User: The target is a UPF0033 domain-containing protein from Hyphomicrobiales, possibly just one domain of it, and the binder is a 93-residue minibinder.

Target: MENHRQLISDQENTPVYDLRGLKCPLPVLKTRNRLEKMASGALLWVEATDPLSGIDLPHFCVQEGHSLIAQEREGTLHRFLIRRK

Starting binder: SPERRARMKKYFKKFKELVDAGDDKAAKKLLSKMSIEDLGAFSVYAQDAMAAALGAEEDIEDQIDEIYEAYMERFGDLHDKMRSLLSEVLDDR

Structure prediction before any mutation:
């Protein structure tokens, strides 16, 4: 069965929006802008290093109706997998 | 939710008053009482409120760098204090 491999392939093909080094308010502003240009249901990885990104991006998703599919943290790096509403 | 937004508006007004008065300890204490979910709502509310005060009613995509510059020119001190205190609260947990 290929469902697991298909899911992994979809995540590997997901565009990465590199917002590392940017300070609030830029990560939320730029993520909002990028998602508005995407089709409904499309996926985006967002990478950020601002310490507030860990609380800002999850709330932004709830507020706007996007889905936060995954959130990863390694040191100061936060990675968010967001599905556009 | 409208209820959460109204609560964040009240918190942001109080936070700004405390920072303007130089009472960083009280400002941090206010943030420390919030849940993680409310801290995210507060942070995003505050950023949106400050950006709205600049009159940014149009699509900001074409003017992000200019909006950021104006935002930091007008609100940089308050913004930097908010970031610093929020970061301290998050580190305490």
């Amino acid at each position: 069965m290929e469902n697991h491999r298909q899911l992994i392939s979809d995540q590997e093909n997901t565009p990465v929006y590199d917002l590392r080094g940017l300070k609030c308010p830029l990560p939320v502003l730029k993520t909002r802008n990028r998602l508005e240009k995407m089709a409904s249901g499309a996926l985006l990885w967002v990478e950020a290093t601002d310490p507030l990104s860990g609380i800002d991006l999850p709330h932004f998703c709830v507020q706007e109706g996007h889905s936060l599919i995954a959130q990863e943290r390694e040191g100061t790096l936060h990675r968010f997998l967001i599905r556009r509403k | 939710s409208p209820e959460r937004r109204a609560r964040m508006k009240k918190y942001f007004k109080k936070f700004k008053e405390l920072v303007d008065a130089g009472d960083d300890k009280a400002a941090k204490k206010l943030l420390s009482k919030m849940s993680i979910e409310d801290l995210g709502a507060f942070s995003v509310y505050a950023q949106d409120a400050m950006a709205a005060a600049l009159g940014a009613e149009e699509d900001i995509e074409d003017q992000i760098d200019e909006i950021y510059e104006a935002y930091m020119e007008r609100f940089g001190d308050l913004h930097d204090k908010m970031r610093s205190l929020l970061s301290e609260v998050l580190d305490d947990r």

What is the site like?

Model: It combines target loops, around K23 to P25 and D50 to L52, with helices bearing nonpolar residues such as L29 and I55 and polar ones such as R32, K37, D56 and H59. The binder faces it mainly with helices 3 and 4. Every structure and outcome here is computed, not measured.

User: Binder R83, in helix 4, forms a salt bridge with target D50 and lies against C24, L52 and the similarly charged K23. Is R83→L expected to enhance or reduce affinity?

Model: It is expected to reduce it sharply relative to the start, which is the running best. No reliable pose emerges. Leucine removes the repulsion from target K23, but losing a polar partner for D50 may cost more.

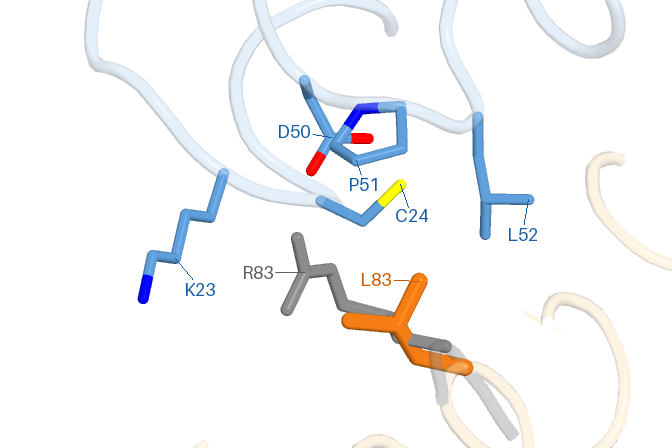
R83→L, with the old side chain gray, the new one orange, and target K23, C24, D50, P51 and L52 blue. Here and below, any dashes link polar atoms that lie close in one sampled model; some don't hold up in repeat predictions, and the text doesn't count them.

User: I only have budget for variants that improve binding. Does V44→T qualify?

Model: Binder V44, in helix 3, rests on target D56 and H59. The mutation doesn't qualify; predicted binding falls steeply, and the binder's placement becomes uncertain. Threonine is about valine's size, so the likely problem is a hydroxyl where a methyl once packed.

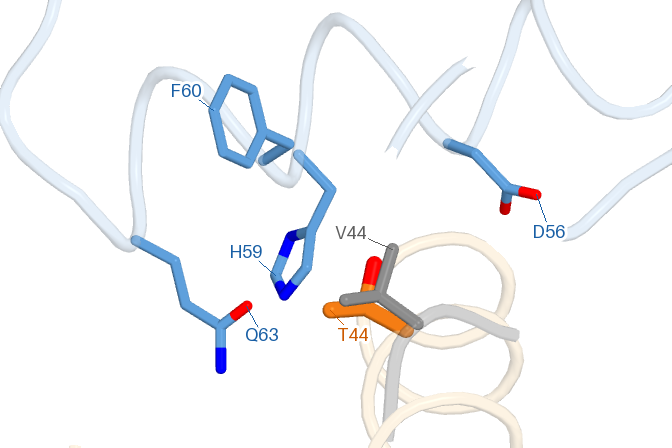
V44→T beside target D56, H59, F60 and Q63.

User: Binder M82, in helix 4, just grazes target C24. Would you expect M82→W to help engagement?

Model: No, it should hinder engagement. There is no dependable pose to explain why, though tryptophan may be too bulky for this edge of the interface.

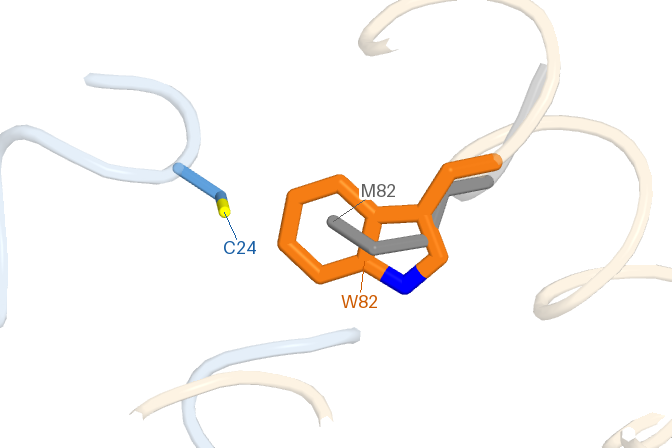
M82→W near target C24.

User: Quick sanity check on Y71→E: gain, loss, or wash?

Model: Binder Y71, in helix 4, leans on target P25. The prediction is a large loss, with no settled arrangement for the complex. Aromatic rings pair well with proline, and a charged glutamate probably cannot replace that surface.

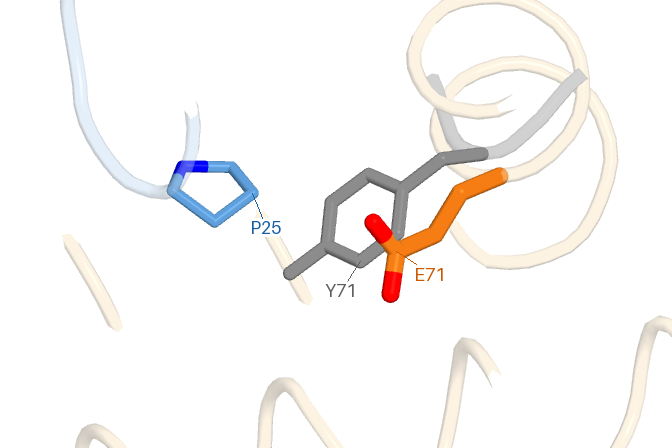
Y71→E next to target P25.

User: Binder G40, in helix 3, lightly brushes target I55, D56 and H59. Is binding impaired by G40→L?

Model: Yes, predicted binding is badly impaired, and no trustworthy pose remains. Having no side chain may be what lets glycine bring this helix close to the target.

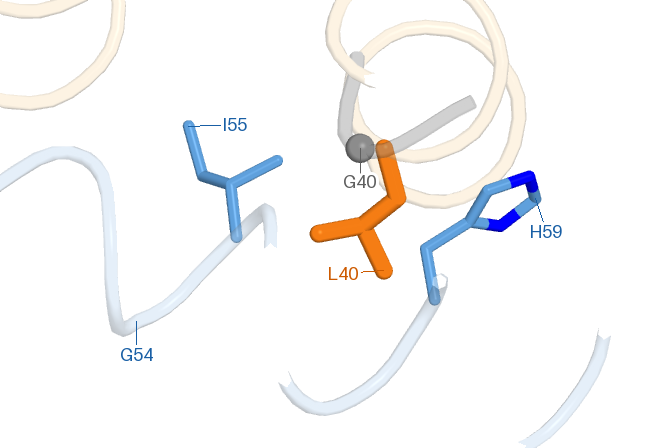
G40→L with target G54, I55 and H59.

User: Back to the binder's arginine by target K23 and D50. Can I order R83→F without worrying about losing binding?

Model: No, binding is expected to drop, though less than with leucine. The pose is unresolved. A flat ring might suit the spot somewhat better, but phenylalanine also offers target D50 no hydrogen bond.

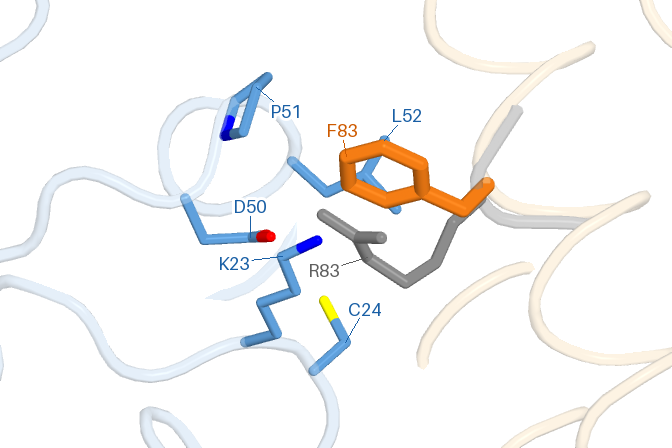
R83→F among target K23, C24, D50, P51 and L52.

User: Is V44→F, replacing the valine against target D56 and H59, expected to be affinity-enhancing or affinity-reducing?

Model: It is expected to be strongly reducing, and the binder finds no clear seat. Phenylalanine keeps the position nonpolar, so its size or shape is the probable obstacle.

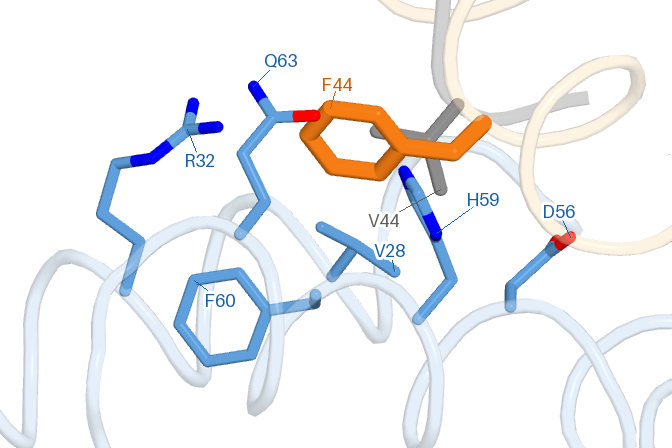
V44→F with target V28, R32, D56, H59, F60 and Q63.

User: Does V44→Y, at that same contact, earn a place in my budget?

Model: It doesn't; computed binding goes far down, again without a credible pose. Adding a hydroxyl to the ring presumably does nothing to relieve crowding.

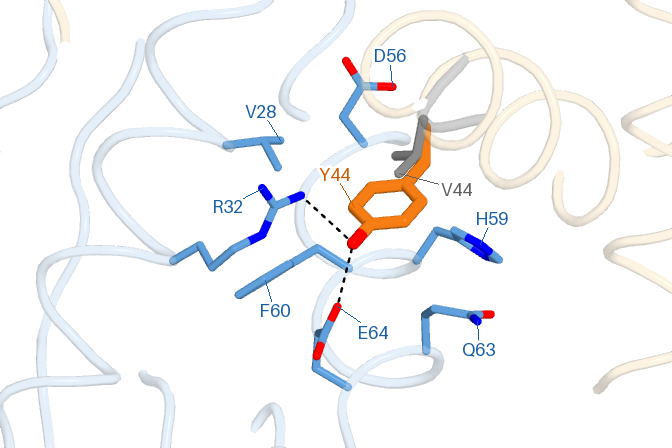
V44→Y with target residues including R32, D56, H59, Q63 and E64.

User: Binder A41, in helix 3, sits against target H59. Should A41→H help the binder engage?

Model: No, it is predicted to hinder engagement. The new contacts can't be read reliably, but an imidazole ring may not fit where alanine's methyl meets the target helix.

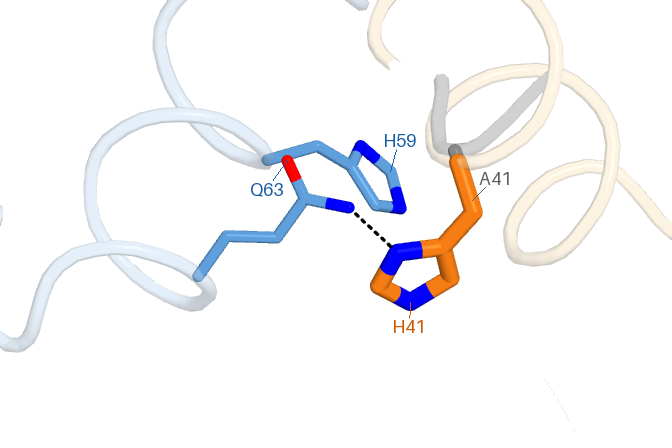
A41→H near target H59 and Q63.

User: Binder P2, in helix 1, has no consistent contact with the target. P2→N: gain, loss, or wash?

Model: A predicted wash. Asparagine makes no lasting contact either, probably because the position is remote from the site. The start remains the running best.

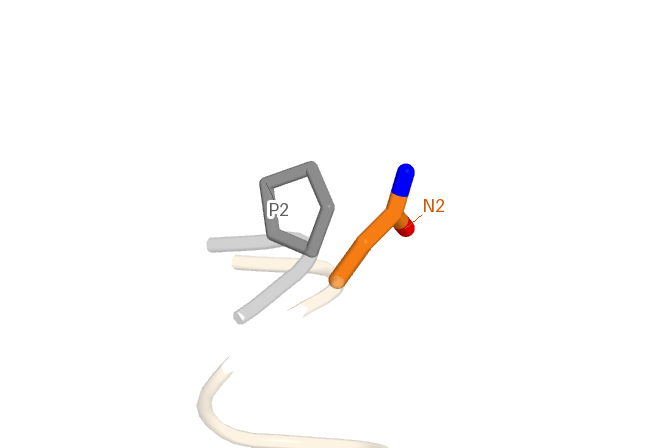
P2→N, with no target residue close enough to draw.

User: Is binding impaired by R83→H, which replaces the arginine bridging to target D50?

Model: Not at all; predicted binding is greatly enhanced, and this design becomes the running best. Binder H83 hydrogen-bonds to target D50 and nestles against C24, D50, P51 and L52, while the charge conflict with K23 disappears. Leucine and phenylalanine also remove the charge, so histidine's advantage seems to be a compact, mostly neutral ring that still partners D50.

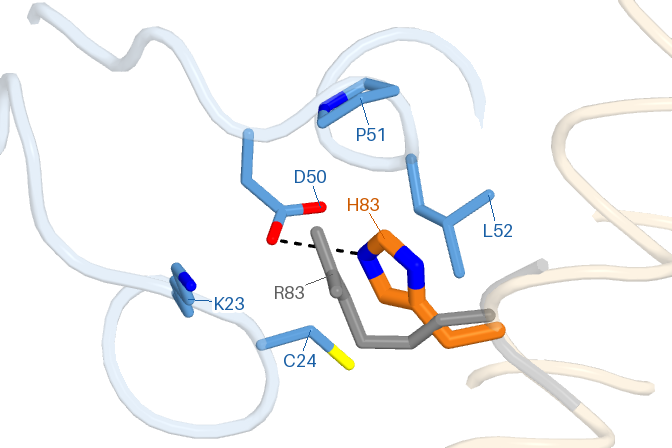
R83→H among target K23, C24, D50, P51 and L52.

User: With H83 carried forward, binder E61 in helix 4 forms a salt bridge with target K37. Can I order E61→Y without risking binding?

Model: No, modelled binding drops heavily. The tyrosine lies on target L29 and R32 and hydrogen-bonds to R32, but the salt bridge is gone, and binder H83 loses its packing against target C24. The new contacts apparently fail to repay those losses.

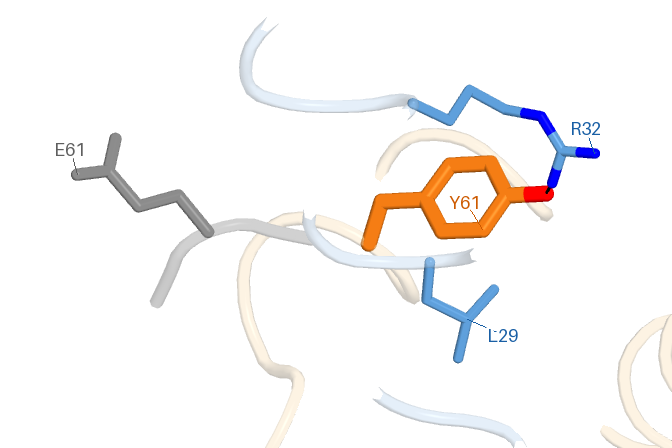
E61→Y by target L29 and R32, with the old binder laid onto the new pose.

User: In the running best, binder V44 still meets target D56 and H59. Is V44→L expected to enhance or reduce affinity?

Model: It is expected to reduce it. Leucine keeps both contacts and reaches target V28 and F60, but binder E58 now sits near the similarly charged target E36. The longer side chain may nudge the binder out of position, so touching more residues need not mean a better fit.

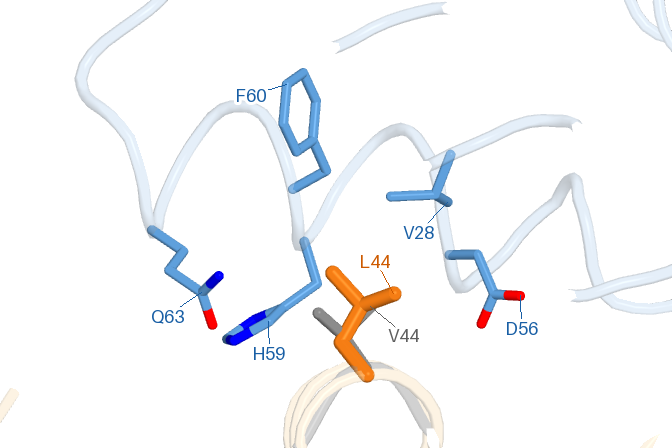
V44→L with target V28, D56, H59, F60 and Q63.

User: Binder A51, in helix 3, makes no stable target contact. If I'm paying only for improvements, does A51→L qualify?

Model: It qualifies; predicted binding goes up, making R83→H + A51→L the running best. The leucine reaches target L29, while binder I60 regains contact with L29 and binder E61 with target N33. Covering more of that nonpolar patch plausibly steadies this end of the interface.

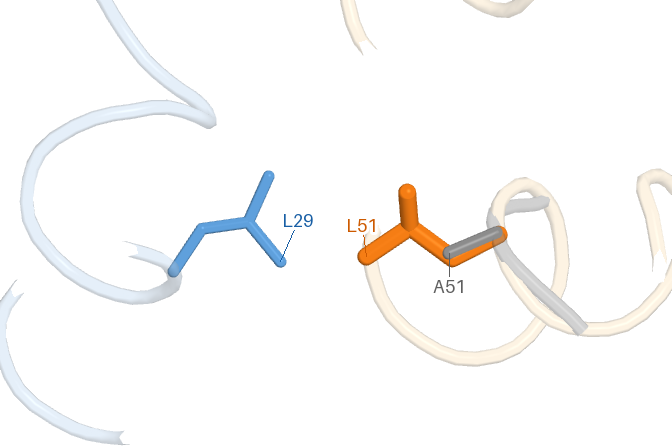
A51→L beside target L29.

User: Binder D59, in the loop between helices 3 and 4, has no regular partner on the target. Would you expect D59→Y to help engagement?

Model: Yes, it is expected to help, and it joins the running best. The tyrosine rests on target L29 and R32, hydrogen-bonding to R32 and the backbone of L29. Binder I64 also gains target L29, although the I60 and E61 contacts just regained slip away. Tyrosine at binder position 61 reaches the same target pair, so the difference may be that this placement spares the salt bridge to target K37.

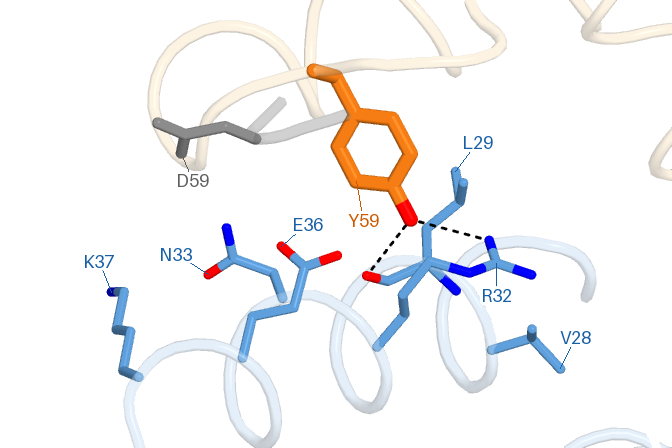
D59→Y with target V28, L29, R32, N33, E36 and K37.

User: Binder S87, in helix 4, only skims target P51 and L52. Is S87→D a gain, a loss, or a wash?

Model: A wash in the predictions, so serine stays. Aspartate settles against target P51, but a carboxylate on proline, with no new salt bridge, probably adds little.

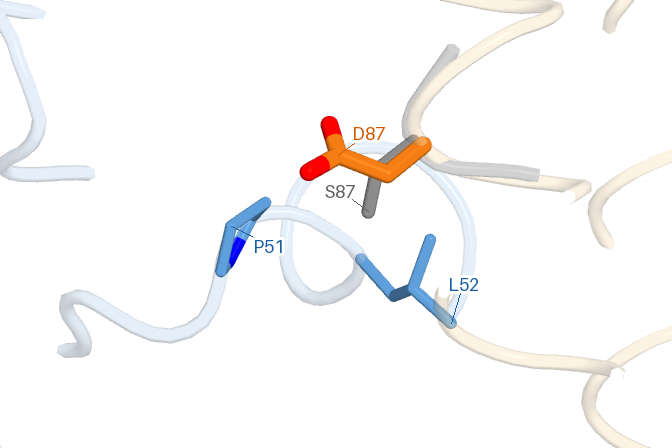
S87→D near target P51 and L52.

User: Which design is best overall?

Model: R83→H + A51→L + D59→Y, which is predicted to bind far better than the start and has a confidently modelled interface.

Final binder: SPERRARMKKYFKKFKELVDAGDDKAAKKLLSKMSIEDLGAFSVYAQDAMLAALGAEEYIEDQIDEIYEAYMERFGDLHDKMHSLLSEVLDDR

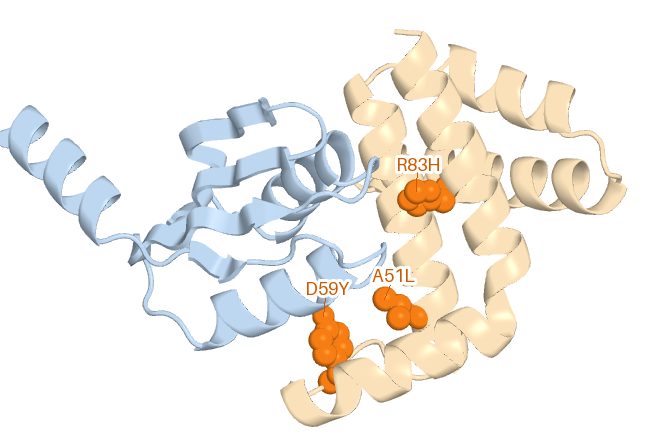
The whole final complex, with the target pale blue, the binder pale orange and the side chains that differ from the start as orange spheres.

User: What does this target want from a binder?

Model: At the target's loops, the predictions favor histidine at binder position 83, pairing with target D50 without setting a full positive charge beside K23. Along the same helix, binder Y68 and Y71 cover target P25, binder H79 hydrogen-bonds to the backbone of target C24, and binder L86 and L90 give nonpolar cover to target L52 and I55.

On binder helix 3, they favor small residues at G40 and A41, and valine at 44 over every replacement tried. Binder S43 and Q47 hydrogen-bond to target D56, and binder D48 pairs with target R32 and Q63, though no mutation tests those three positions.

Around target L29 and R32, they favor a leucine at binder position 51 and a tyrosine at 59, alongside binder I64, with E61 kept for target K37.

They disfavor extra bulk at binder positions 40, 41, 44 and 82, polar threonine at 44, purely nonpolar side chains at 83, an acid replacing the ring at 71, and trading the salt bridge at 61 for aromatic packing.